# A nanobody against the acetolactate synthase small subunit

The starting design is a 117-residue nanobody that rests its CDR2 and CDR3 loops against the acetolactate synthase small subunit from Coriobacteriia. Every structure and binding outcome here comes from computation rather than experiment.

Target sequence: MDKVLSVENFTLSIIVANRAGALSRVTGLFSRRGYNIDTLTVSPMVEDVTMSRIIMTSSGDEATRKQIIKQLDKLFDVKEVKLI

Starting design: EVQLVESGGGLVQPGGSLRLSCAASGGDSSLPAVGWFRQAPGKEREFVAAIDTIIDYTAYADSVKGRFTISADNSKNTAYLQMNSLKPEDTAVYYCAKIYPFGRFDWGQGTLVTVSS

Structure prediction before any mutation:
């Protein structure tokens, strides 16, 4: 029997270009769509000082998780999104 | 507000060595990510080296790899740049920077390094 996948916690690694408003655009995607942000940590990338890394935890079923990744990938500032 | 003070610059002959220091004080003086940049006369400021002290990861510009070594001493809130095999092309004002996410930096005042015979 296939069921709707259970809501699970997941963690994303998001690499963004260092542009004004990049963090706001990433978090705004979540607020506009009603997605929850459980934790959010930002750090610089010393291997490329023009970019930053956002580590974000959220919750949702598989369909929600895939949609979040798809929408994040469309943001101009976002260079990479990975489920970790 | 954190204050960064560079020291150790000076005049050195080609092939020589210098060690630069960057001491952080005031405000949040921790250095989770810190780097060195340089600016030669008439040129743009360029990246030299950086260290992420949390994961012990270092990055270098190609022009200095193998000659320069960045390190940090978290107990002293101080970063270092060991510069060996110096060349005239290394002549510049060297700036230490505390590196923040999203392209924000807190800069030191700079220390002049001159490599000349």
């Amino acid at each position: 029997m296939d069921k709707v996948l259970s809501v699970e916690n997941f963690t994303l690694s998001i690499i963004v270009a260092n542009r004004a408003g990049a963090l706001s655009r990433v978090t705004g995607l979540f607020s506009r769509r009603g997605y929850n942000i459980d934790t959010l940590t930002v750090s610089p990338m010393v291997e490329d000082v023009t970019m930053s890394r956002i580590i974000m935890t959220s919750s949702g079923d598989e369909a929600t998780r895939k949609q979040i990744i798809k929408q994040l990938d469309k943001l101009f500032d976002v260079k990479e999104v990975k489920l970790i | 507000e954190v204050q960064l003070v560079e020291s150790g610059g000076g005049l050195v002959q080609p092939g020589g060595s210098l060690r630069l220091s960057c001491a952080a004080s005031g405000g949040d003086s921790s250095l989770p990510a810190v780097g060195w940049f340089r600016q030669a006369p008439g040129k743009e400021r360029e990246f030299v080296a950086a260290i992420d002290t949390i994961i012990d990861y270092t990055a270098y510009a190609d022009s200095v790899k193998g000659r320069f070594t960045i390190s940090a001493d978290n107990s002293k809130n101080t970063a270092y740049l060991q510069m060996n095999s110096l060349k005239p092309e290394d002549t510049a004002v060297y700036y230490c920077a505390k590196i923040y996410p999203f392209g924000r930096f807190d800069w030191g005042q700079g220390t002049l390094v001159t490599v000349s015979s």

Numbering runs sequentially along each chain, not by an antibody scheme. In CDR3, Phe102 nestles among target Val16, Leu23, Val42, Ser52 and Ile54, with backbone hydrogen bonds to Asn18 and Ser52. Binder Pro101 and Ile99 lie along the target strand spanning Val42 to Pro44. Binder Ala50, Asp52 and Tyr57 in CDR2, with framework Phe47, meet a target loop bearing Val46, Glu47 and Val49.

All replacements are in the binder. Each mutant is built from, and compared with, the best design so far, called the incumbent.

## p.Tyr100Ile and p.Phe102Met

Tyr100 only brushes target Pro44, while Phe102 occupies the hydrophobic patch around target Leu23. With both replaced, the predicted grip loosens greatly, and no reliable binding position emerges. Flexible methionine may fill the patch poorly, although either replacement could be responsible.

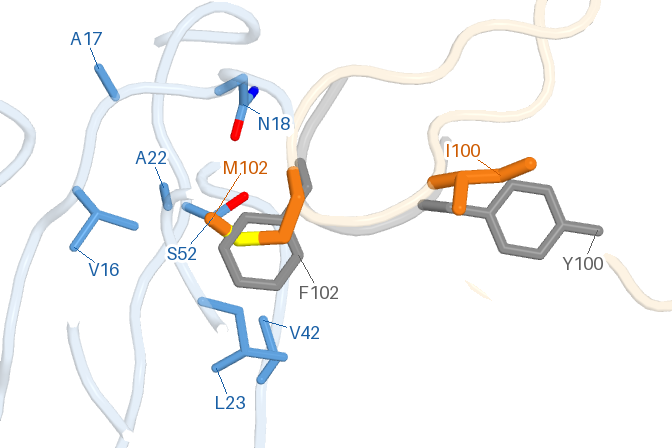
p.Tyr100Ile and p.Phe102Met near target Val16, Leu23 and Val42, with old side chains gray, new ones orange and target residues blue. In every panel, a dashed line is a polar contact in that particular model; the discussion ignores those that don't recur across predictions.

## p.Pro101Trp and p.Phe102Arg

Pro101 lies against target Val42, Ser43 and Pro44, beside Phe102 in the patch. These replacements should make binding far weaker, and the modelled placement becomes uncertain. Tryptophan may crowd the strand, and burying arginine's charge is probably costly.

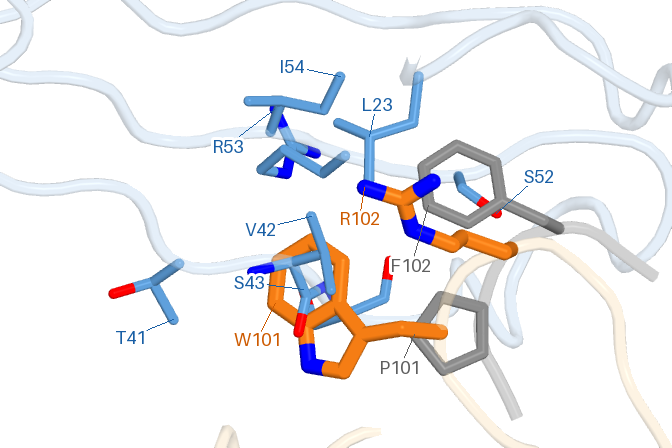
p.Pro101Trp and p.Phe102Arg, overlaid on the earlier pose, near target Leu23, Val42 and Ser43.

## p.Pro101Ala and p.Phe102Leu

The same residues, on the strand and in the patch, now become alanine and leucine. This mutant is predicted to bind better and becomes the incumbent.

Ala101 keeps proline's partners. Leu102 retains target Leu23, Val42 and the backbone hydrogen bond to Ser52, but gives up phenylalanine's other close contacts, while binder Ile99 eases away from target Pro44. Smaller nonpolar side chains may fit more comfortably, but the contacts alone do not explain the gain.

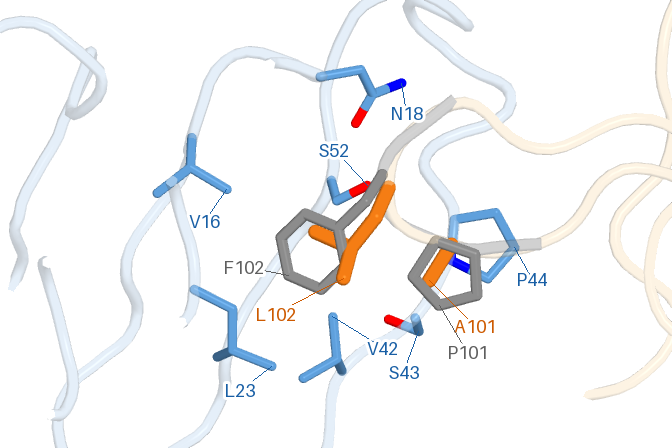
p.Pro101Ala and p.Phe102Leu near target Leu23, Val42, Pro44 and Ser52.

## p.Ala33Gly and p.Tyr57Phe

Ala33, in CDR1, grazes target Pro44 and Val46; Tyr57 leans on target Val46 and Glu47. The predicted interaction suffers badly, leaving no dependable arrangement. Glycine may loosen CDR1, or tyrosine's hydroxyl may matter beside the acidic Glu47.

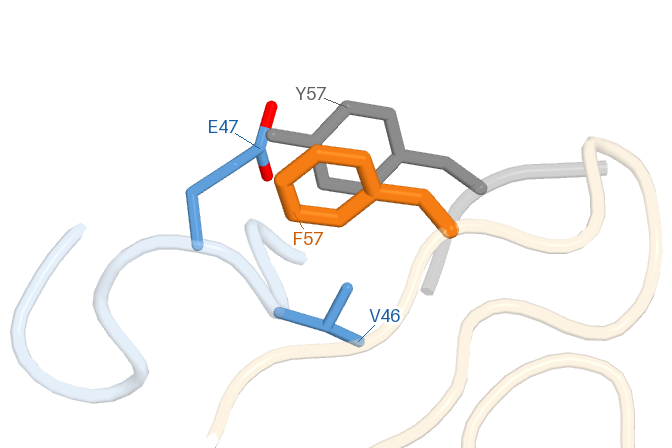
p.Tyr57Phe beside target Val46 and Glu47.

## p.Ala59Thr and p.Leu102Thr

Ala59 lightly touches target Val46 and Glu47, and Leu102 contacts target Leu23 and Val42. Computed binding falls far below the incumbent's, with no clear placement. Threonine, shorter and more polar than leucine, probably covers the patch less well.

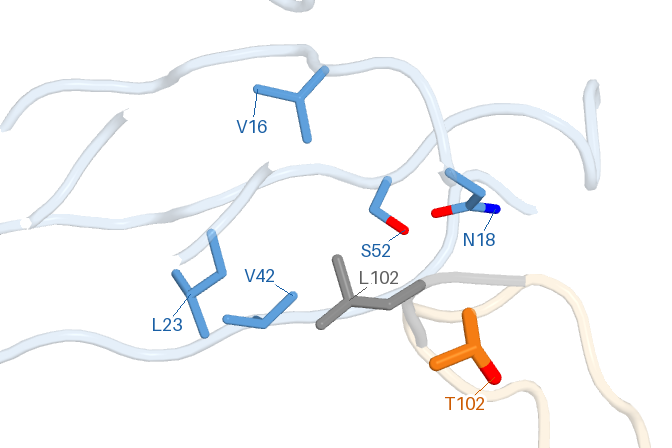
p.Leu102Thr near target Val16, Leu23 and Val42.

## p.Leu102Ser and p.Gly103His

Leu102 sits in the patch, and Gly103 skims target Asn18 and Ser52. Together, the replacements severely impair predicted binding and leave the geometry unresolved. Serine sacrifices nonpolar surface, while histidine may need more room than the glycine site offers.

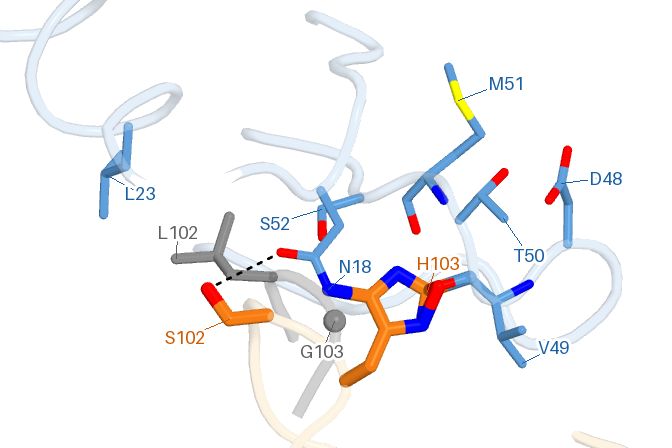
p.Leu102Ser and p.Gly103His near target Asn18, Leu23 and Ser52.

## p.Ile51Leu and p.Asp52Asn

Ile51 scarcely reaches target Val46, whereas Asp52 rests against it. These conservative replacements loosen the predicted grip. Both new residues keep the old contacts, so the cause is unclear; losing a charge or shifting a side-chain branch may subtly disturb CDR2.

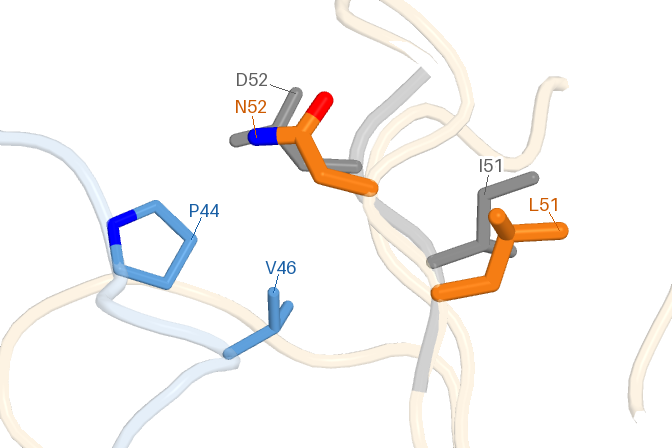
p.Ile51Leu and p.Asp52Asn near target Pro44 and Val46.

## p.Ile51Trp and p.Gly103His

Both old residues make glancing contacts, Ile51 with target Val46 and Gly103 with target Asn18 and Ser52. Adding these rings should make binding much weaker. No trustworthy complex emerges, suggesting that light contact need not mean spare room.

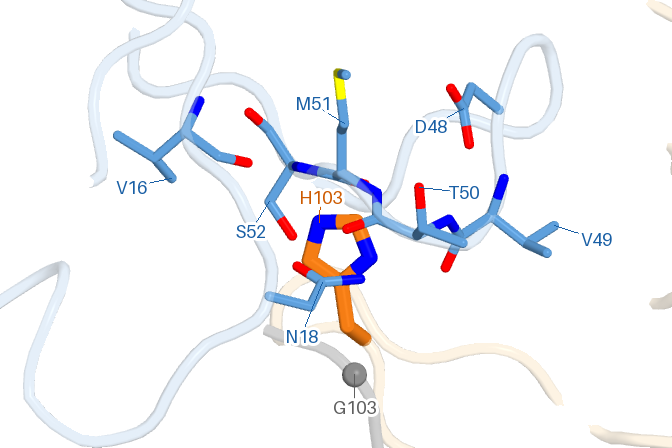
p.Gly103His, overlaid on the earlier pose, near target Asn18, Val49 and Ser52.

## p.Ala50Val and p.Leu102Asn

Ala50 abuts target Val46, and Leu102 meets target Leu23 and Val42. The mutant is expected to be far less able to bind, and its position is uncertain. Valine may crowd the target loop, while asparagine's amide seems ill suited to the patch.

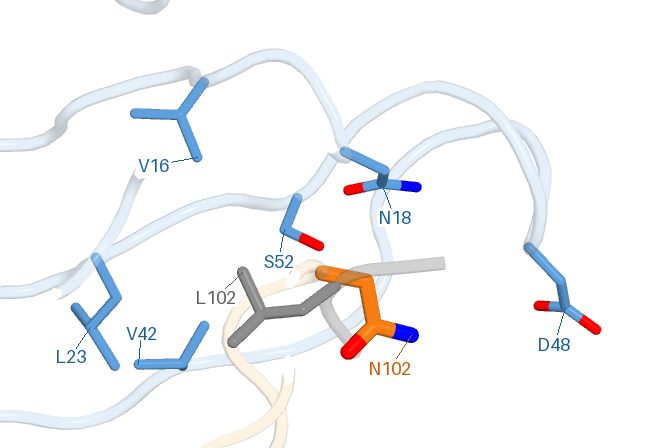
p.Leu102Asn near target Leu23, Val42 and Ser52.

## p.Ala33Glu and p.Leu102Phe

Ala33, at the edge of target Pro44 and Val46, becomes glutamate, while Leu102 in the patch reverts to phenylalanine. The predicted interaction suffers.

Yet Glu33 presses against both target residues, Phe102 regains target Val16 and the backbone hydrogen bond to Asn18, and binder Ile99 returns to target Pro44. More contact is therefore no guarantee of improvement. Stripping water from glutamate beside nonpolar residues may outweigh the additions.

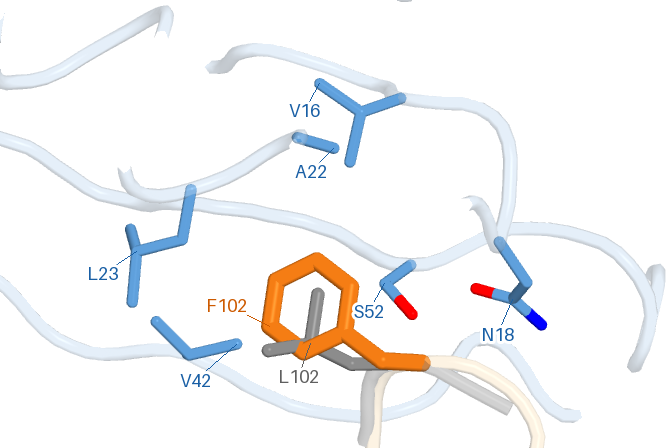
p.Leu102Phe near target Val16, Asn18, Leu23 and Val42.

## p.Ala33Leu and p.Leu102Ser

Ala33 borders target Pro44 and Val46, while Leu102 covers target Leu23 and Val42. Computed binding drops steeply against the incumbent, with no settled orientation. Serine at 102 has now fared poorly with two different companions, which points toward the loss of leucine.

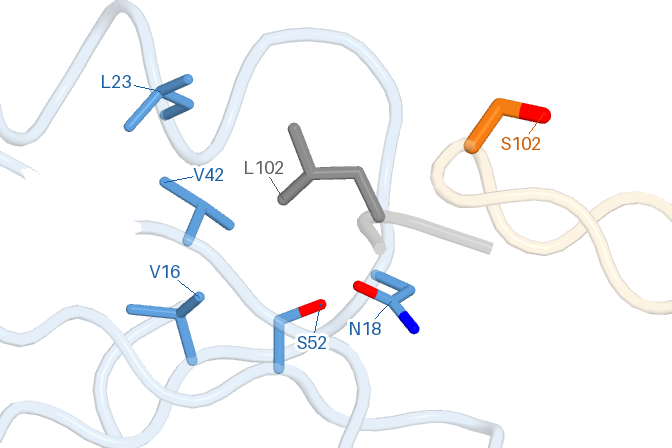
p.Leu102Ser near target Val16, Leu23 and Val42.

## p.Asp52Ala and p.Leu102Gly

These replacements trim Asp52, against target Val46, and remove the Leu102 side chain from the patch. They greatly impair predicted binding, and the binder cannot be reliably placed. Both contact regions probably lose support at once.

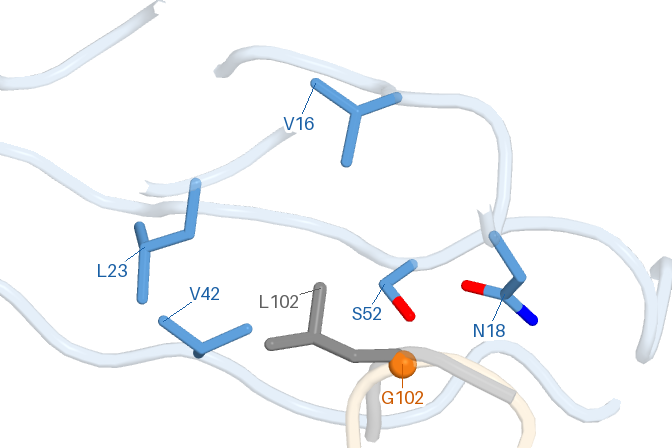
p.Leu102Gly, overlaid on the earlier pose, near target Leu23 and Val42.

## p.Ala50Phe and p.Asp52Met

Ala50 and Asp52 both touch target Val46. With larger nonpolar residues in their place, the predicted grip loosens sharply and no convincing fit appears. Their chemistry suits valine, so excess bulk is a plausible cause, as is the loss of aspartate.

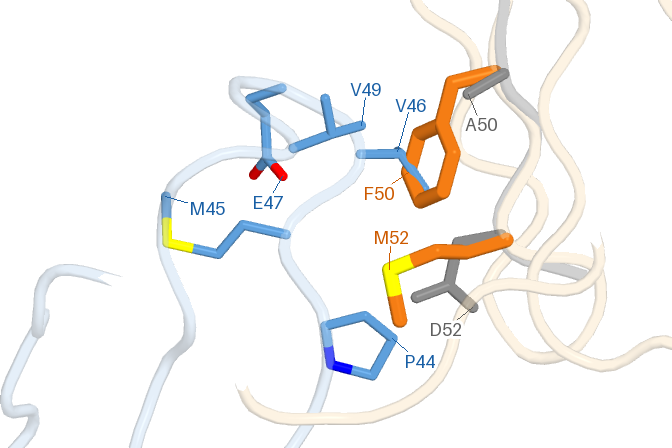
p.Ala50Phe and p.Asp52Met, overlaid on the earlier pose, near target Pro44, Val46 and Val49.

## p.Tyr57Arg and p.Gly103Leu

Tyr57 lies over target Val46 and Glu47; Gly103 just reaches target Asn18 and Ser52. This pair should make binding far weaker, and the modelled complex is doubtful. Arginine could in principle pair with Glu47, so suspicion falls on bulk at 103, though neither replacement is tested alone.

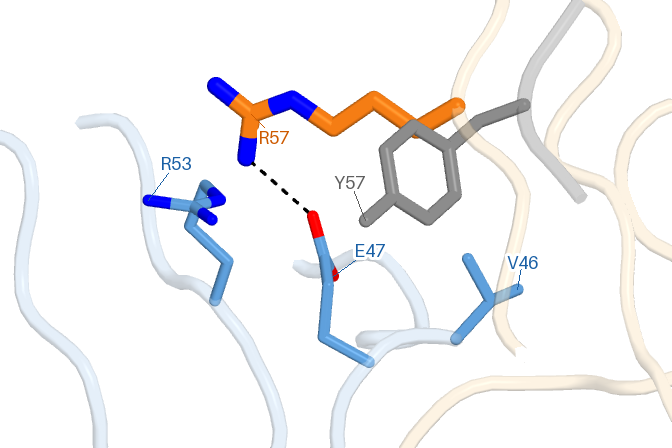
p.Tyr57Arg near target Val46, Glu47 and Arg53.

## p.Ala101Trp and p.Leu102His

Ala101 follows target Val42 to Pro44, and Leu102 occupies the adjoining patch. The mutant is predicted to be much less able to bind, with no well-defined position. Tryptophan again may be too large, and histidine too polar.

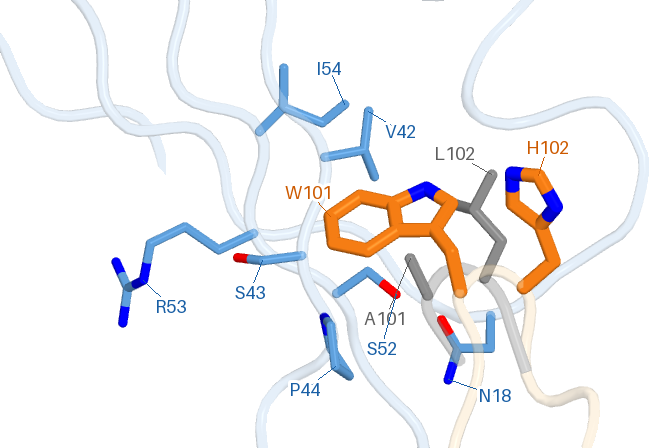
p.Ala101Trp and p.Leu102His, overlaid on the earlier pose, near target Val42, Ser43 and Pro44.

## p.Tyr57Lys and p.Ile99Leu

Tyr57 contacts target Val46 and Glu47, while Ile99 only grazes target Pro44 and Val49. The predicted interaction benefits, and both replacements enter the incumbent.

Lys57 keeps tyrosine's partners and adds a salt bridge to Glu47. Leu99 settles onto Pro44 as binder Ala101 loses that contact. The new charge pair is a likely contributor, although leucine may share the credit.

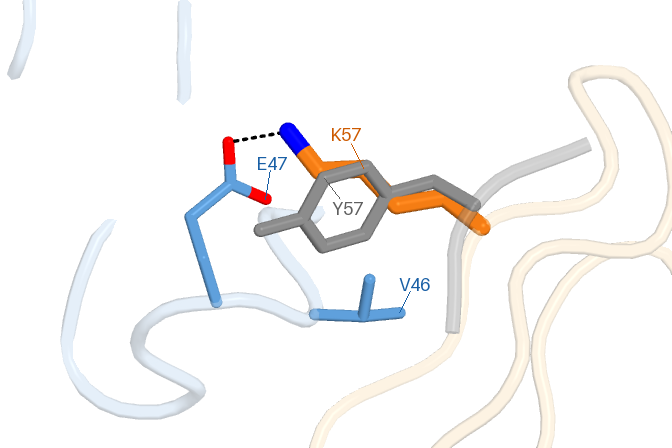
p.Tyr57Lys beside target Val46 and Glu47.

## p.Ala50Gly and p.Leu99Ile

Ala50, against target Val46, loses its methyl group, and Leu99, against target Pro44, reverts to isoleucine. Computed binding rises, making this mutant the incumbent.

Both new residues touch the target only lightly, but binder Ala101 recovers target Pro44 and binder Phe105 gains target Val49. Less bulk at 50 may let the surfaces settle together differently. Leu99 is evidently dispensable in this combination.

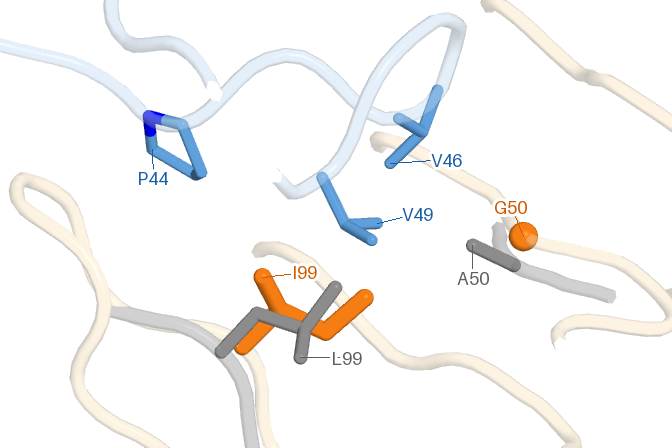
p.Ala50Gly and p.Leu99Ile near target Pro44, Val46 and Val49.

## p.Ala33Asn and p.Tyr100Ile

Ala33 skims target Pro44 and Val46, and Tyr100 also brushes Pro44. These replacements strongly impair predicted binding, so neither is kept. Asn33 closes on Pro44 and Ile100 stays peripheral, while binder Phe105 loses target Val49. That indirect loss suggests a shift in the loops, though it may not explain so large a decline.

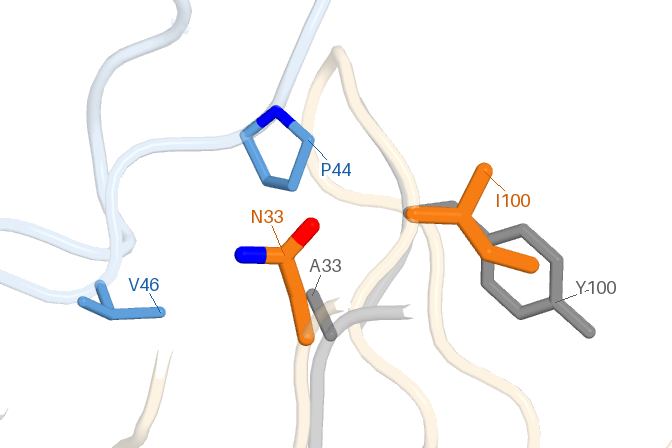
p.Ala33Asn and p.Tyr100Ile near target Pro44 and Val46.

## The resulting design and what the target wants

The best design carries p.Ala50Gly, p.Tyr57Lys, p.Pro101Ala and p.Phe102Leu. It is predicted to bind far better than the starting design, with a confidently modelled interface.

Final design: EVQLVESGGGLVQPGGSLRLSCAASGGDSSLPAVGWFRQAPGKEREFVAGIDTIIDKTAYADSVKGRFTISADNSKNTAYLQMNSLKPEDTAVYYCAKIYALGRFDWGQGTLVTVSS

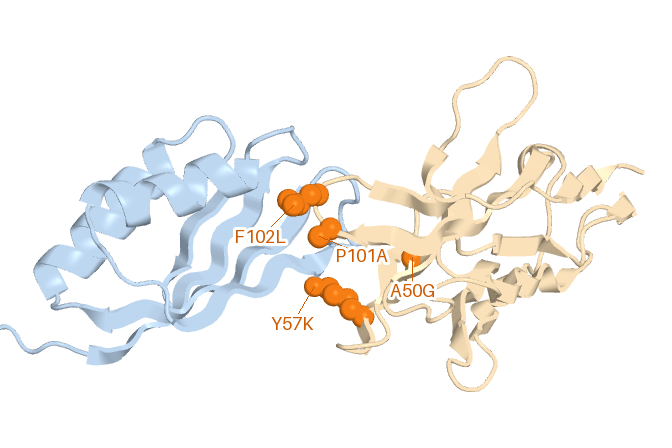
The whole final complex, with the target pale blue, the binder pale orange and side chains that differ from the start as orange spheres.

In CDR3, the predictions favor a small residue at 101 paired with a hydrophobic one at 102. Alanine lies along target Val42 to Pro44, while leucine covers target Leu23 and Val42 and keeps a backbone hydrogen bond to Ser52.

Around the target loop, they favor binder Lys57 paired with Glu47, binder Asp52 and Ala59 against Val46, and minimal bulk at binder position 50. The binder's aromatic Phe37, Phe47 and Phe105 gather around target Val49, although no mutant tests them.

The predictions disfavor mutants with polar, charged or tiny residues at 102, tryptophan at 101, added bulk at 50 or 103, or replacements of Ala33, Ile51, Asp52 or Tyr100. Because every mutant changes two positions, these preferences are inferences from pairs. Overall, the predictions favor an uncrowded nonpolar fit with a well-placed charge pair over simply adding contacts.